User: The target is ferrous iron transporter B from Gammaproteobacteria.

Target sequence: MKKYSRGMASFVVMMMLSPVAAQAADGKVTFNGEVIENTCTVVNKDKTVTLPTVQRSALSSAGETAGVVPFTIDLTSCTPGADVSVYFEKDQYVSTEGRLKNTLSDGTEAENVDVELLNTRFTPINLAESPAVAADGTIARPDVIPVAVAEQDGSASLPFYARYYATDAATAGKVATYVNFTVVYP

Starting minibinder: MEELIKELAEKLNNGSELKEVEKDGYTYRVLPYPDEDGKPIKIHAVITKTDDKGRILESLILAFPLNQ

This is the structural model for those sequences.
């Protein structure tokens, strides 16, 4: 059913109930969203996670991993009953494979080793992947699992893992890297 | 819960590859923290509970030094 708008608008005045010409357009883009207040506070904004010292032989070929440790991002003063997550920000040390590159270049660095982040299901988090927008308008990274804010005290603890990941046979040396994050309310 | 963690830690000390264990609605993962020779000197226990949608309802990370 095609709407024709050439000068016949005067006829439509009496027909204010005329068939809302259902759809003459080629398509529709709908935008949904929400503006919220951020009520969460990050505990220890500059958290340090220490990976264990591992032997180079544990990282002797591409795809080998070692030295896994768990860590949390802890939040307080969140809205009880809400869901929270984090968005890990991409910067120059996020590889195209979505891992954290070694930032050291002073001659003490291990080569061919990244730090890989994982979710609680032990699934790698691809830090290079753009956030997805769900059908309900929420912004999510499917590999970062949201946490329920505690009803009693407004706290939340987001658990993760970190490990070494060999991009090739690793060399001996030090590893230091970082990732910035922002709290997200899905 | 402490008994389950000790059992899993024993398996890890014996060279078993640890996975998840579920008990009473909680998921337990026990991870070694090695010394320079690869010998575990402590463990981390990661304990979570999720709902049907996969949202994390509870999470806890514990650390235990290994005896001997």
């Amino acid at each position: 059913m095609k709407k024709y708008s050439r000068g016949m608008a005067s006829f439509v005045v009496m027909m204010m109930l005329s068939p809302v010409a259902a759809q003459a357009a080629d398509g529709k883009v709908t935008f949904n969203g929400e503006v919220i207040e951020n009520t969460c506070t990050v505990v220890n904004k500059d958290k340090t996670v220490t990976l264990p010292t591992v032997q180079r032989s544990a990282l002797s070929s591409a795809g080998e991993t070692a030295g896994v440790v768990p860590f949390t991002i802890d939040l307080t003063s969140c809205t009880p009953g809400a869901d929270v997550s984090v968005y890990f920000e991409k910067d120059q040390y996020v590889s195209t494979e979505g891992r954290l590159k070694n930032t050291l270049s002073d001659g003490t660095e291990a080569e061919n080793v990244d730090v890989e982040l994982l979710n609680t299901r032990f699934t790698p988090i691809n830090l290079a992947e753009s956030p997805a927008v769900a059908a309900d308008g929420t912004i999510a990274r499917p590999d970062v699992i949201p946490v329920a804010v505690a009803e009693q005290d407004g706290s939340a603890s987001l658990p993760f893992y970190a490990r070494y990941y060999a991009t090739d046979a690793a060399t001996a040396g030090k590893v230091a890297t970082y990732v910035n994050f922002t709290v997200v309310y899905p | 819960m402490e008994e389950l963690i000790k059992e899993l830690a024993e398996k890890l000390n014996n060279g078993s590859e640890l996975k998840e264990v579920e008990k009473d609605g909680y998921t337990y993962r026990v991870l070694p923290y090695p010394d320079e020779d690869g010998k575990p000197i402590k463990i981390h226990a990661v304990i979570t509970k999720t709902d049907d949608k996969g949202r994390i309802l509870e999470s806890l990370i514990l650390a235990f030094p290994l005896n001997q």

Advisor: All structures and binding effects here are predicted, not measured.

User: The first design swaps binder Val46 to Leu and Ile56 to Phe. What happens?

Advisor: Val46, in strand 3, rests on target Pro70 and Tyr161. Ile56, in strand 4, sits against target Thr120, Ile145, Val147 and Pro159, and forms backbone hydrogen bonds with Pro146 and Ala148. Predicted affinity falls sharply, and no reliable binding arrangement emerges. Either larger side chain could crowd the interface.

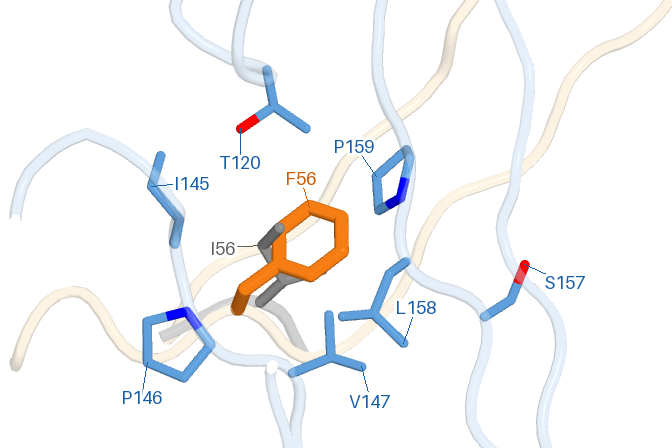
Binder Ile56 to Phe, overlaid on the earlier pose near target Ile145, Val147 and Pro159, with the old side chain gray, the new one orange and target residues blue. Here and below, any dashes link polar atoms that lie close in one sampled model; the discussion ignores those that don't recur across predictions.

User: What about binder Leu31 to Val, Gly54 to Ala and Ser59 to Leu?

Advisor: Leu31, in strand 2, contacts target Val68, Pro70 and Tyr161. Gly54 grazes target Arg121 and Ile145, while Ser59 touches Pro159 and hydrogen-bonds to the Ser157 backbone. This design ranks far worse, with its placement uncertain. Shorter reach at 31, crowding at 54 or a lost hydroxyl at 59 could each contribute.

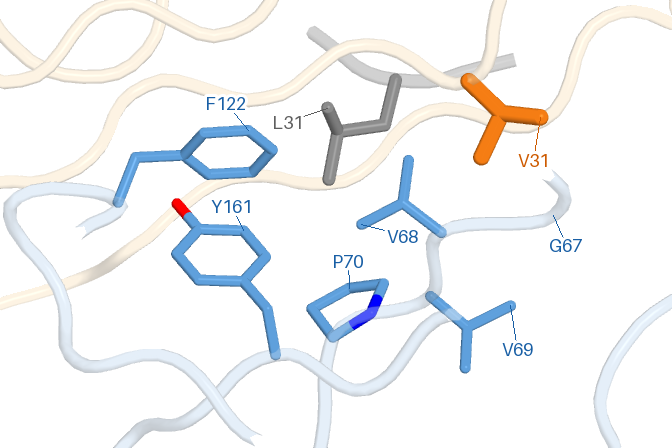
Binder Leu31 to Val, overlaid on the earlier pose near target Val68, Pro70 and Tyr161.

User: And binder Arg55 to Ile?

Advisor: Arg55, in strand 4, forms a salt bridge with target Asp83 and touches Ala148. Predicted affinity rises, making this the current lead. Ile55 gives up the bridge but keeps both neighbors and adds target Pro146 and Val147. Nonpolar contact from a branched, strand-favoring residue apparently outweighs the charge pair.

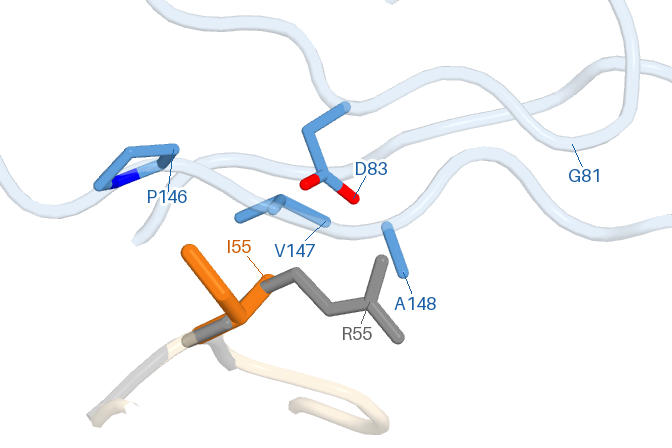
Binder Arg55 to Ile beside target Asp83, Pro146, Val147 and Ala148.

User: How does binder Tyr33 to Ile fare?

Advisor: Tyr33, in strand 2, lies against target Pro52 and Val69. The design is predicted to bind much more weakly and has no dependable pose. Aromatic rings stack well on proline, and isoleucine probably cannot replace that broad face.

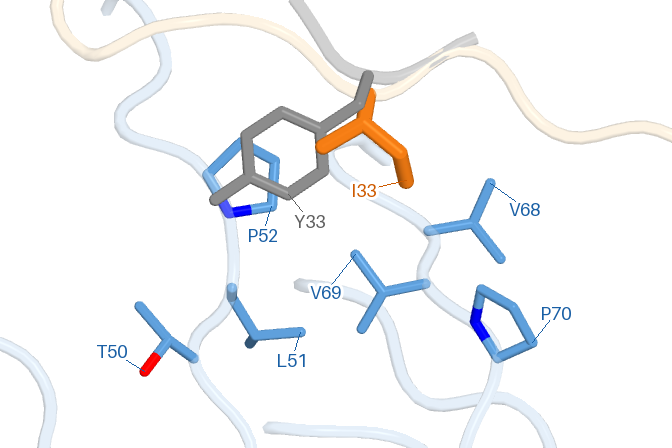
Binder Tyr33 to Ile, overlaid on the earlier pose near target Pro52 and Val69.

User: What about its neighbor, Pro34 to Leu?

Advisor: Binder Pro34 also rests on target Pro52. The design ranks worse. Leu34 only brushes target Pro52 and Thr53, suggesting that proline's rigid ring holds this stretch in closer contact.

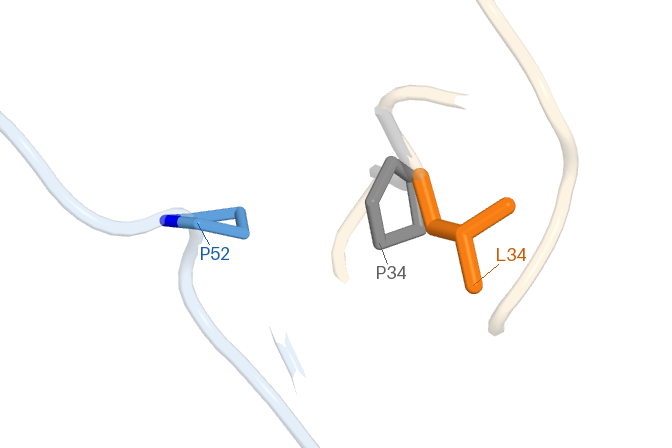
Binder Pro34 to Leu near target Pro52.

User: Does binder Leu57 to Ile matter?

Advisor: Leu57, in strand 4, just skims target Ala148. Predicted affinity is essentially unchanged, so the current lead stays. Ile57 makes the same marginal contact, which may explain why branching matters little.

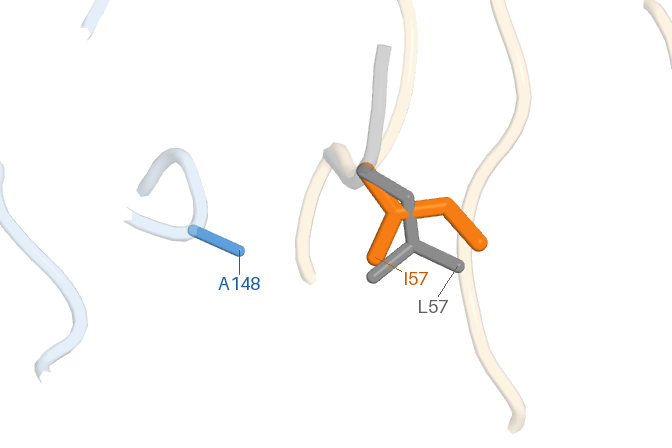
Binder Leu57 to Ile near target Ala148.

User: Suppose Leu57 to Ile comes with binder Asp37 to Asn?

Advisor: Asp37, in a loop, lightly touches target Gln55, as Leu57 does Ala148. This design ranks better and becomes the current lead, with both swaps. Those contacts stay faint, but binder Glu17 gains a hydrogen bond to target Thr65, a salt bridge with Arg163 and contact with Phe122. Binder Arg29 leaves target Phe122 and Tyr161, and binder Ser59 leaves Pro159. Since Ile57 alone is neutral, Asn37 probably matters, though its own contact does not explain how.

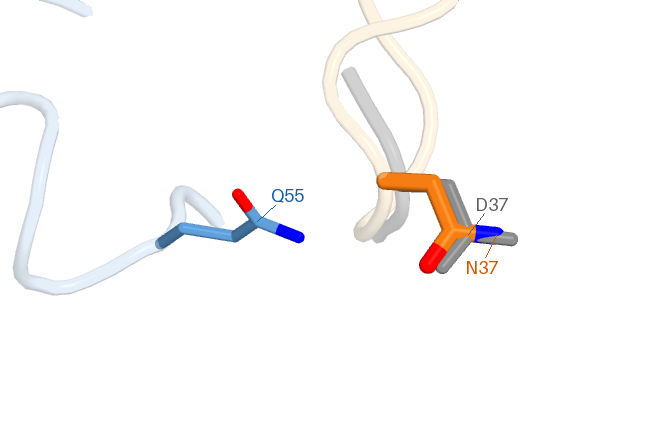
Binder Asp37 to Asn near target Gln55.

User: Next is binder Glu17 to Ile with Ile56 to Ala.

Advisor: The loop residue Glu17 engages target Thr65, Val68, Phe122 and Arg163, and Ile56 sits among target Thr120, Ile145, Val147 and Pro159. Predicted affinity falls steeply, and the complex cannot be modelled reliably. Isoleucine cannot pair with arginine and alanine probably leaves a gap, but the effects cannot be separated.

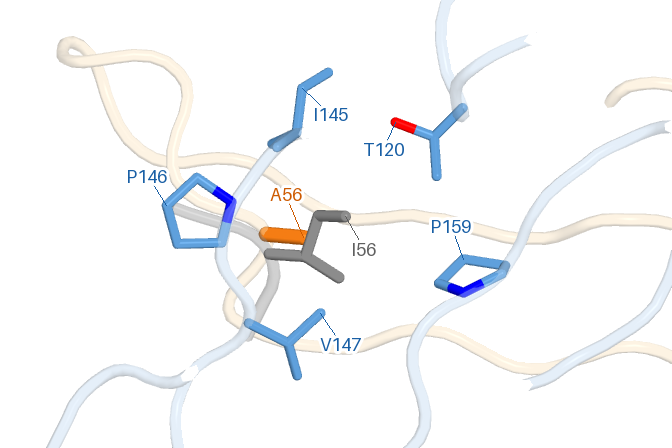
Binder Ile56 to Ala among target Thr120, Ile145, Val147 and Pro159.

User: What does binder Leu60 to Met do?

Advisor: Leu60, in strand 4, has no consistent contact with the target. The design is predicted to bind more weakly. Met60 makes none either, yet binder Glu17 loses target Thr65, Phe122 and Arg163, while binder Arg29 regains Tyr161. The effect may travel through the binder's fold.

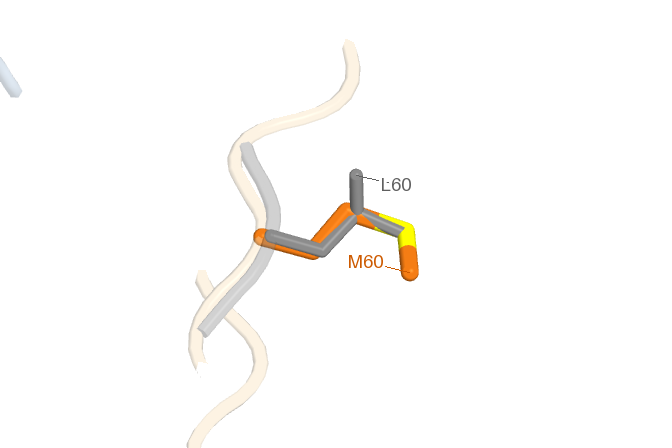
Binder Leu60 to Met, with no target residue close enough to draw.

User: How about binder Glu17 to Asp and Ile55 to Leu?

Advisor: Glu17 bonds with target Thr65 and Arg163, and Ile55 covers target Asp83, Pro146, Val147 and Ala148. The pair ranks worse. Leu55 keeps the same partners, but Asp17 loses steady contact. Binder Leu18 also leaves target Phe122, and binder Arg29 shifts from the Thr120 backbone to Phe122 and Tyr161. Aspartate may be too short, although neither swap is isolated.

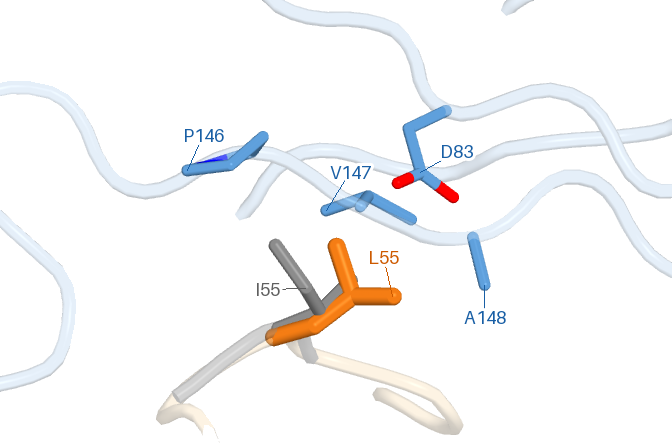
Binder Ile55 to Leu beside target Asp83, Pro146, Val147 and Ala148.

User: And binder Pro34 to Leu, now on the current lead?

Advisor: Pro34 still sits against target Pro52. Here predicted affinity falls a long way. Leu34 again only grazes target Pro52 and Thr53, and binder Glu17 loses Thr65, Phe122 and Arg163 as binder Arg29 returns to Phe122 and Tyr161. Proline may help position more than its immediate neighbors.

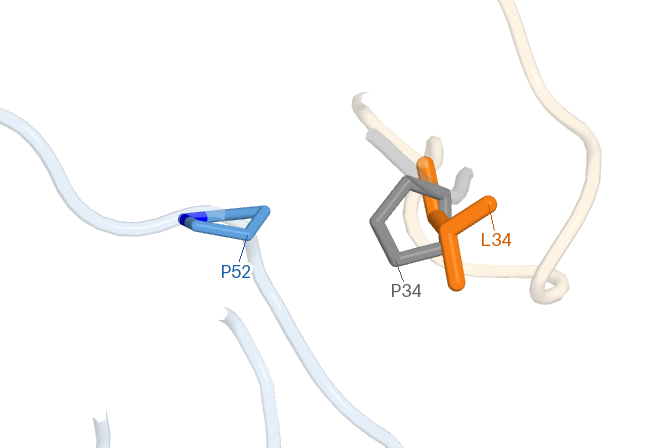
Binder Pro34 to Leu beside target Pro52.

User: What if binder Val46 to His accompanies Ile56 to Phe?

Advisor: Val46 meets target Pro70 and Tyr161, while Ile56 meets Thr120, Ile145, Val147 and Pro159. The result ranks far worse, without a trustworthy docked structure. Phe56 is common to this and the first design, so its bulk is suspect, but both also enlarge position 46.

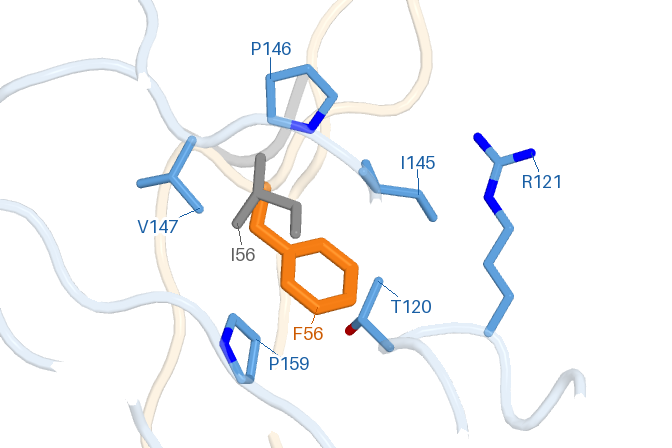
Binder Ile56 to Phe, overlaid on the earlier pose near target Thr120, Ile145 and Val147.

User: Now take binder Asp35 to Asn, Glu36 to Ile and Ile55 to Leu.

Advisor: In the loop, Asp35 brushes target Thr53, and Glu36 contacts Thr53 and makes a backbone hydrogen bond with Gln55. Ile55 lies over target Asp83 and Pro146 through Ala148. Much weaker binding is predicted, and the binder's position is unresolved. Leu55 keeps its contacts in an earlier design, so the loop swaps may be responsible, but that is uncertain.

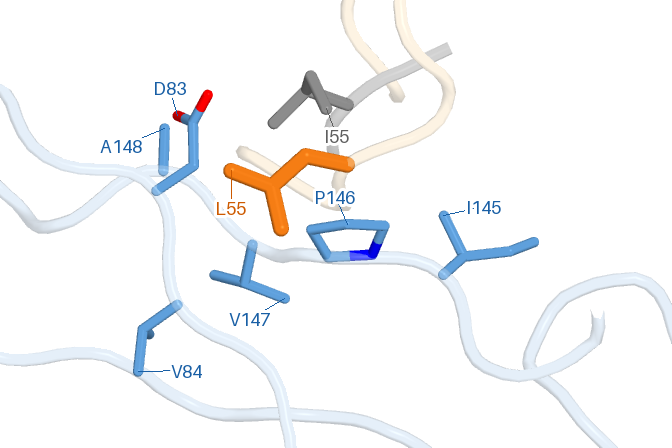
Binder Ile55 to Leu, overlaid on the earlier pose near target Asp83, Pro146 and Val147.

User: What about binder Leu18 to Val, Thr50 to Glu and Ala63 to Glu?

Advisor: Leu18, in a loop, touches target Phe122. Thr50 in strand 3 and Ala63 in strand 4 have no lasting target contact. Predicted affinity rises, and all three enter the current lead. Val18 keeps Phe122, Glu50 forms a salt bridge with target Arg121, and Glu63 stays uninvolved. Binder Arg29 gains the Arg121 backbone and Phe122, which binder Glu17 leaves. The new charge pair is a plausible contributor, though not isolated.

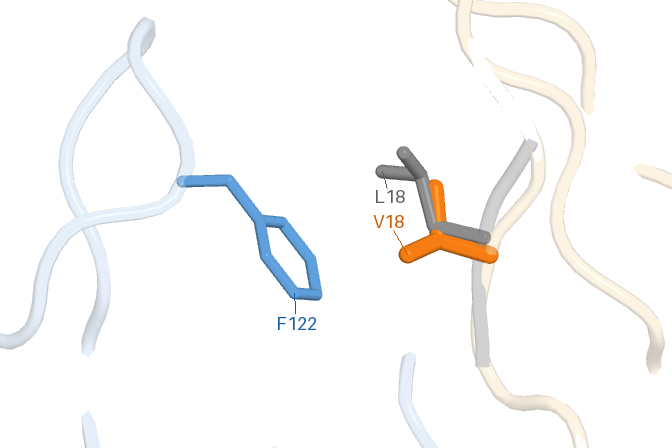
Binder Leu18 to Val beside target Phe122.

User: And binder Val21 to Ala?

Advisor: Val21, in strand 1, makes no regular target contact. The design is predicted to bind more tightly and becomes the current lead. Ala21 also stays clear, but binder Leu31 gains target Phe122 and binder Glu36 gains Thr53, while binder Arg29 loses its bond to the Arg121 backbone. The smaller residue may let the binder settle differently.

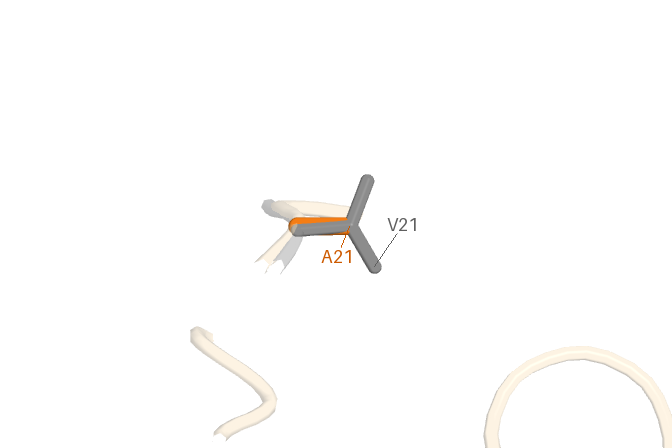
Binder Val21 to Ala, with no target residue near enough to draw.

User: What happens with binder Ile56 to Val?

Advisor: Ile56 contacts target Thr120, Ile145, Val147 and Pro159. The design ranks about the same, so Ile56 stays. Val56 loses Pro159 but keeps the rest, including the backbone bonds to target Pro146 and Ala148, and binder Ile61 gains Phe71. A compact branched side chain seems sufficient.

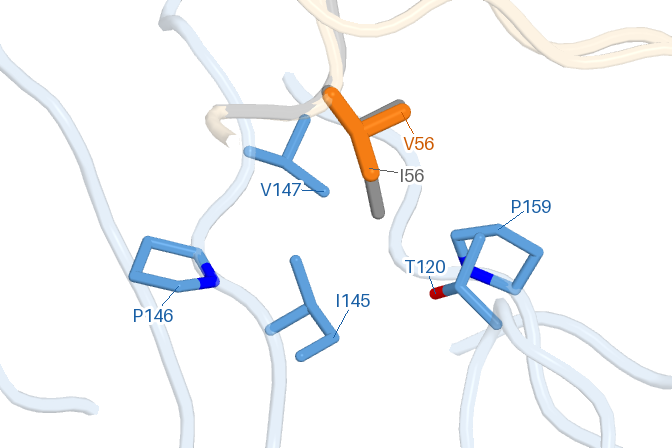
Binder Ile56 to Val among target Thr120, Ile145, Val147 and Pro159.

User: How do binder Asn37 to Ser, Thr48 to Gln and Ile57 to Arg fare?

Advisor: Asn37 grazes target Gln55, Thr48 in strand 3 rests on target Thr120, and Ile57 skims Ala148. Predicted affinity falls. Ser37 makes a backbone hydrogen bond with Gln55, Gln48 hydrogen-bonds to Thr120, Arg57 presses on Ala148, and binder Arg29 bonds to target Tyr161. However, binder Glu17 loses target Thr65 and Arg163, and binder Leu31 loses Phe122. Those losses may outweigh the gains.

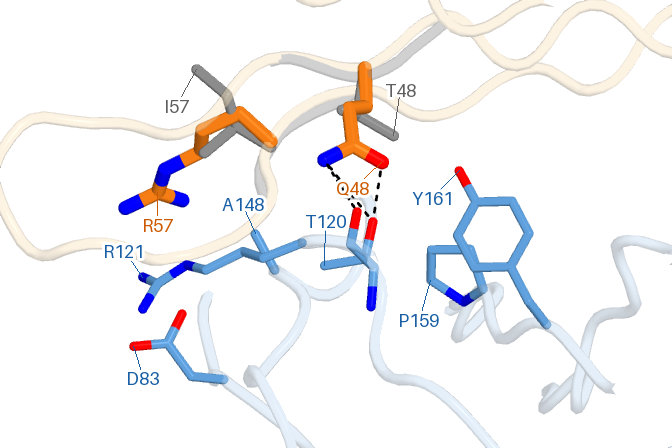
Binder Thr48 to Gln and Ile57 to Arg near target Thr120 and Ala148.

User: Which design is best overall, and what does this target want?

Advisor: The best carries Val18, Ala21, Asn37, Glu50, Ile55, Ile57 and Glu63. It ranks far better than the start, with a confidently predicted interface.

Final sequence: MEELIKELAEKLNNGSEVKEAEKDGYTYRVLPYPDENGKPIKIHAVITKEDDKGIIIESLILEFPLNQ

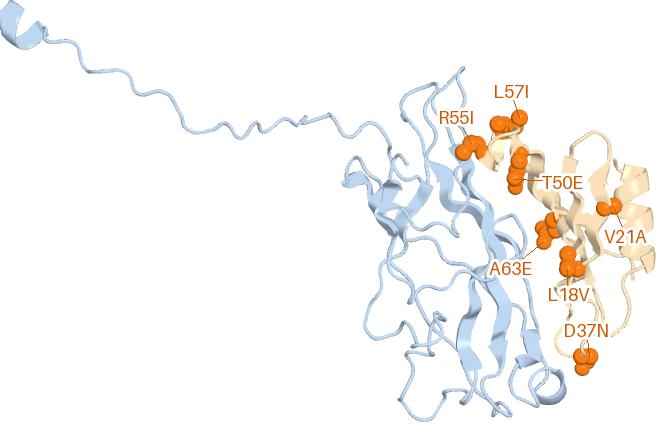
The final complex, with the target pale blue, the binder pale orange and changed side chains as orange spheres.

The predictions favor compact, branched nonpolar residues in binder strand 4: Ile55 over target Pro146 and Val147, and Ile or Val at 56, whose backbone pairs with target Pro146 and Ala148. They favor aromatic Tyr33 and rigid Pro34 against target Pro52, and the best design keeps nonpolar Leu31 and Val46 against target Pro70 and Tyr161. Binder glutamates at 17 and 50 complement target Arg163 and Arg121.

The predictions argue against Ile33, Leu34 and Met60 in the binder and, less certainly because those swaps come in groups, against shortening Glu17, enlarging Val46, or placing Phe or Ala at 56. Extra hydrogen bonds do not guarantee tighter predicted binding, and even residues away from the interface can shift it.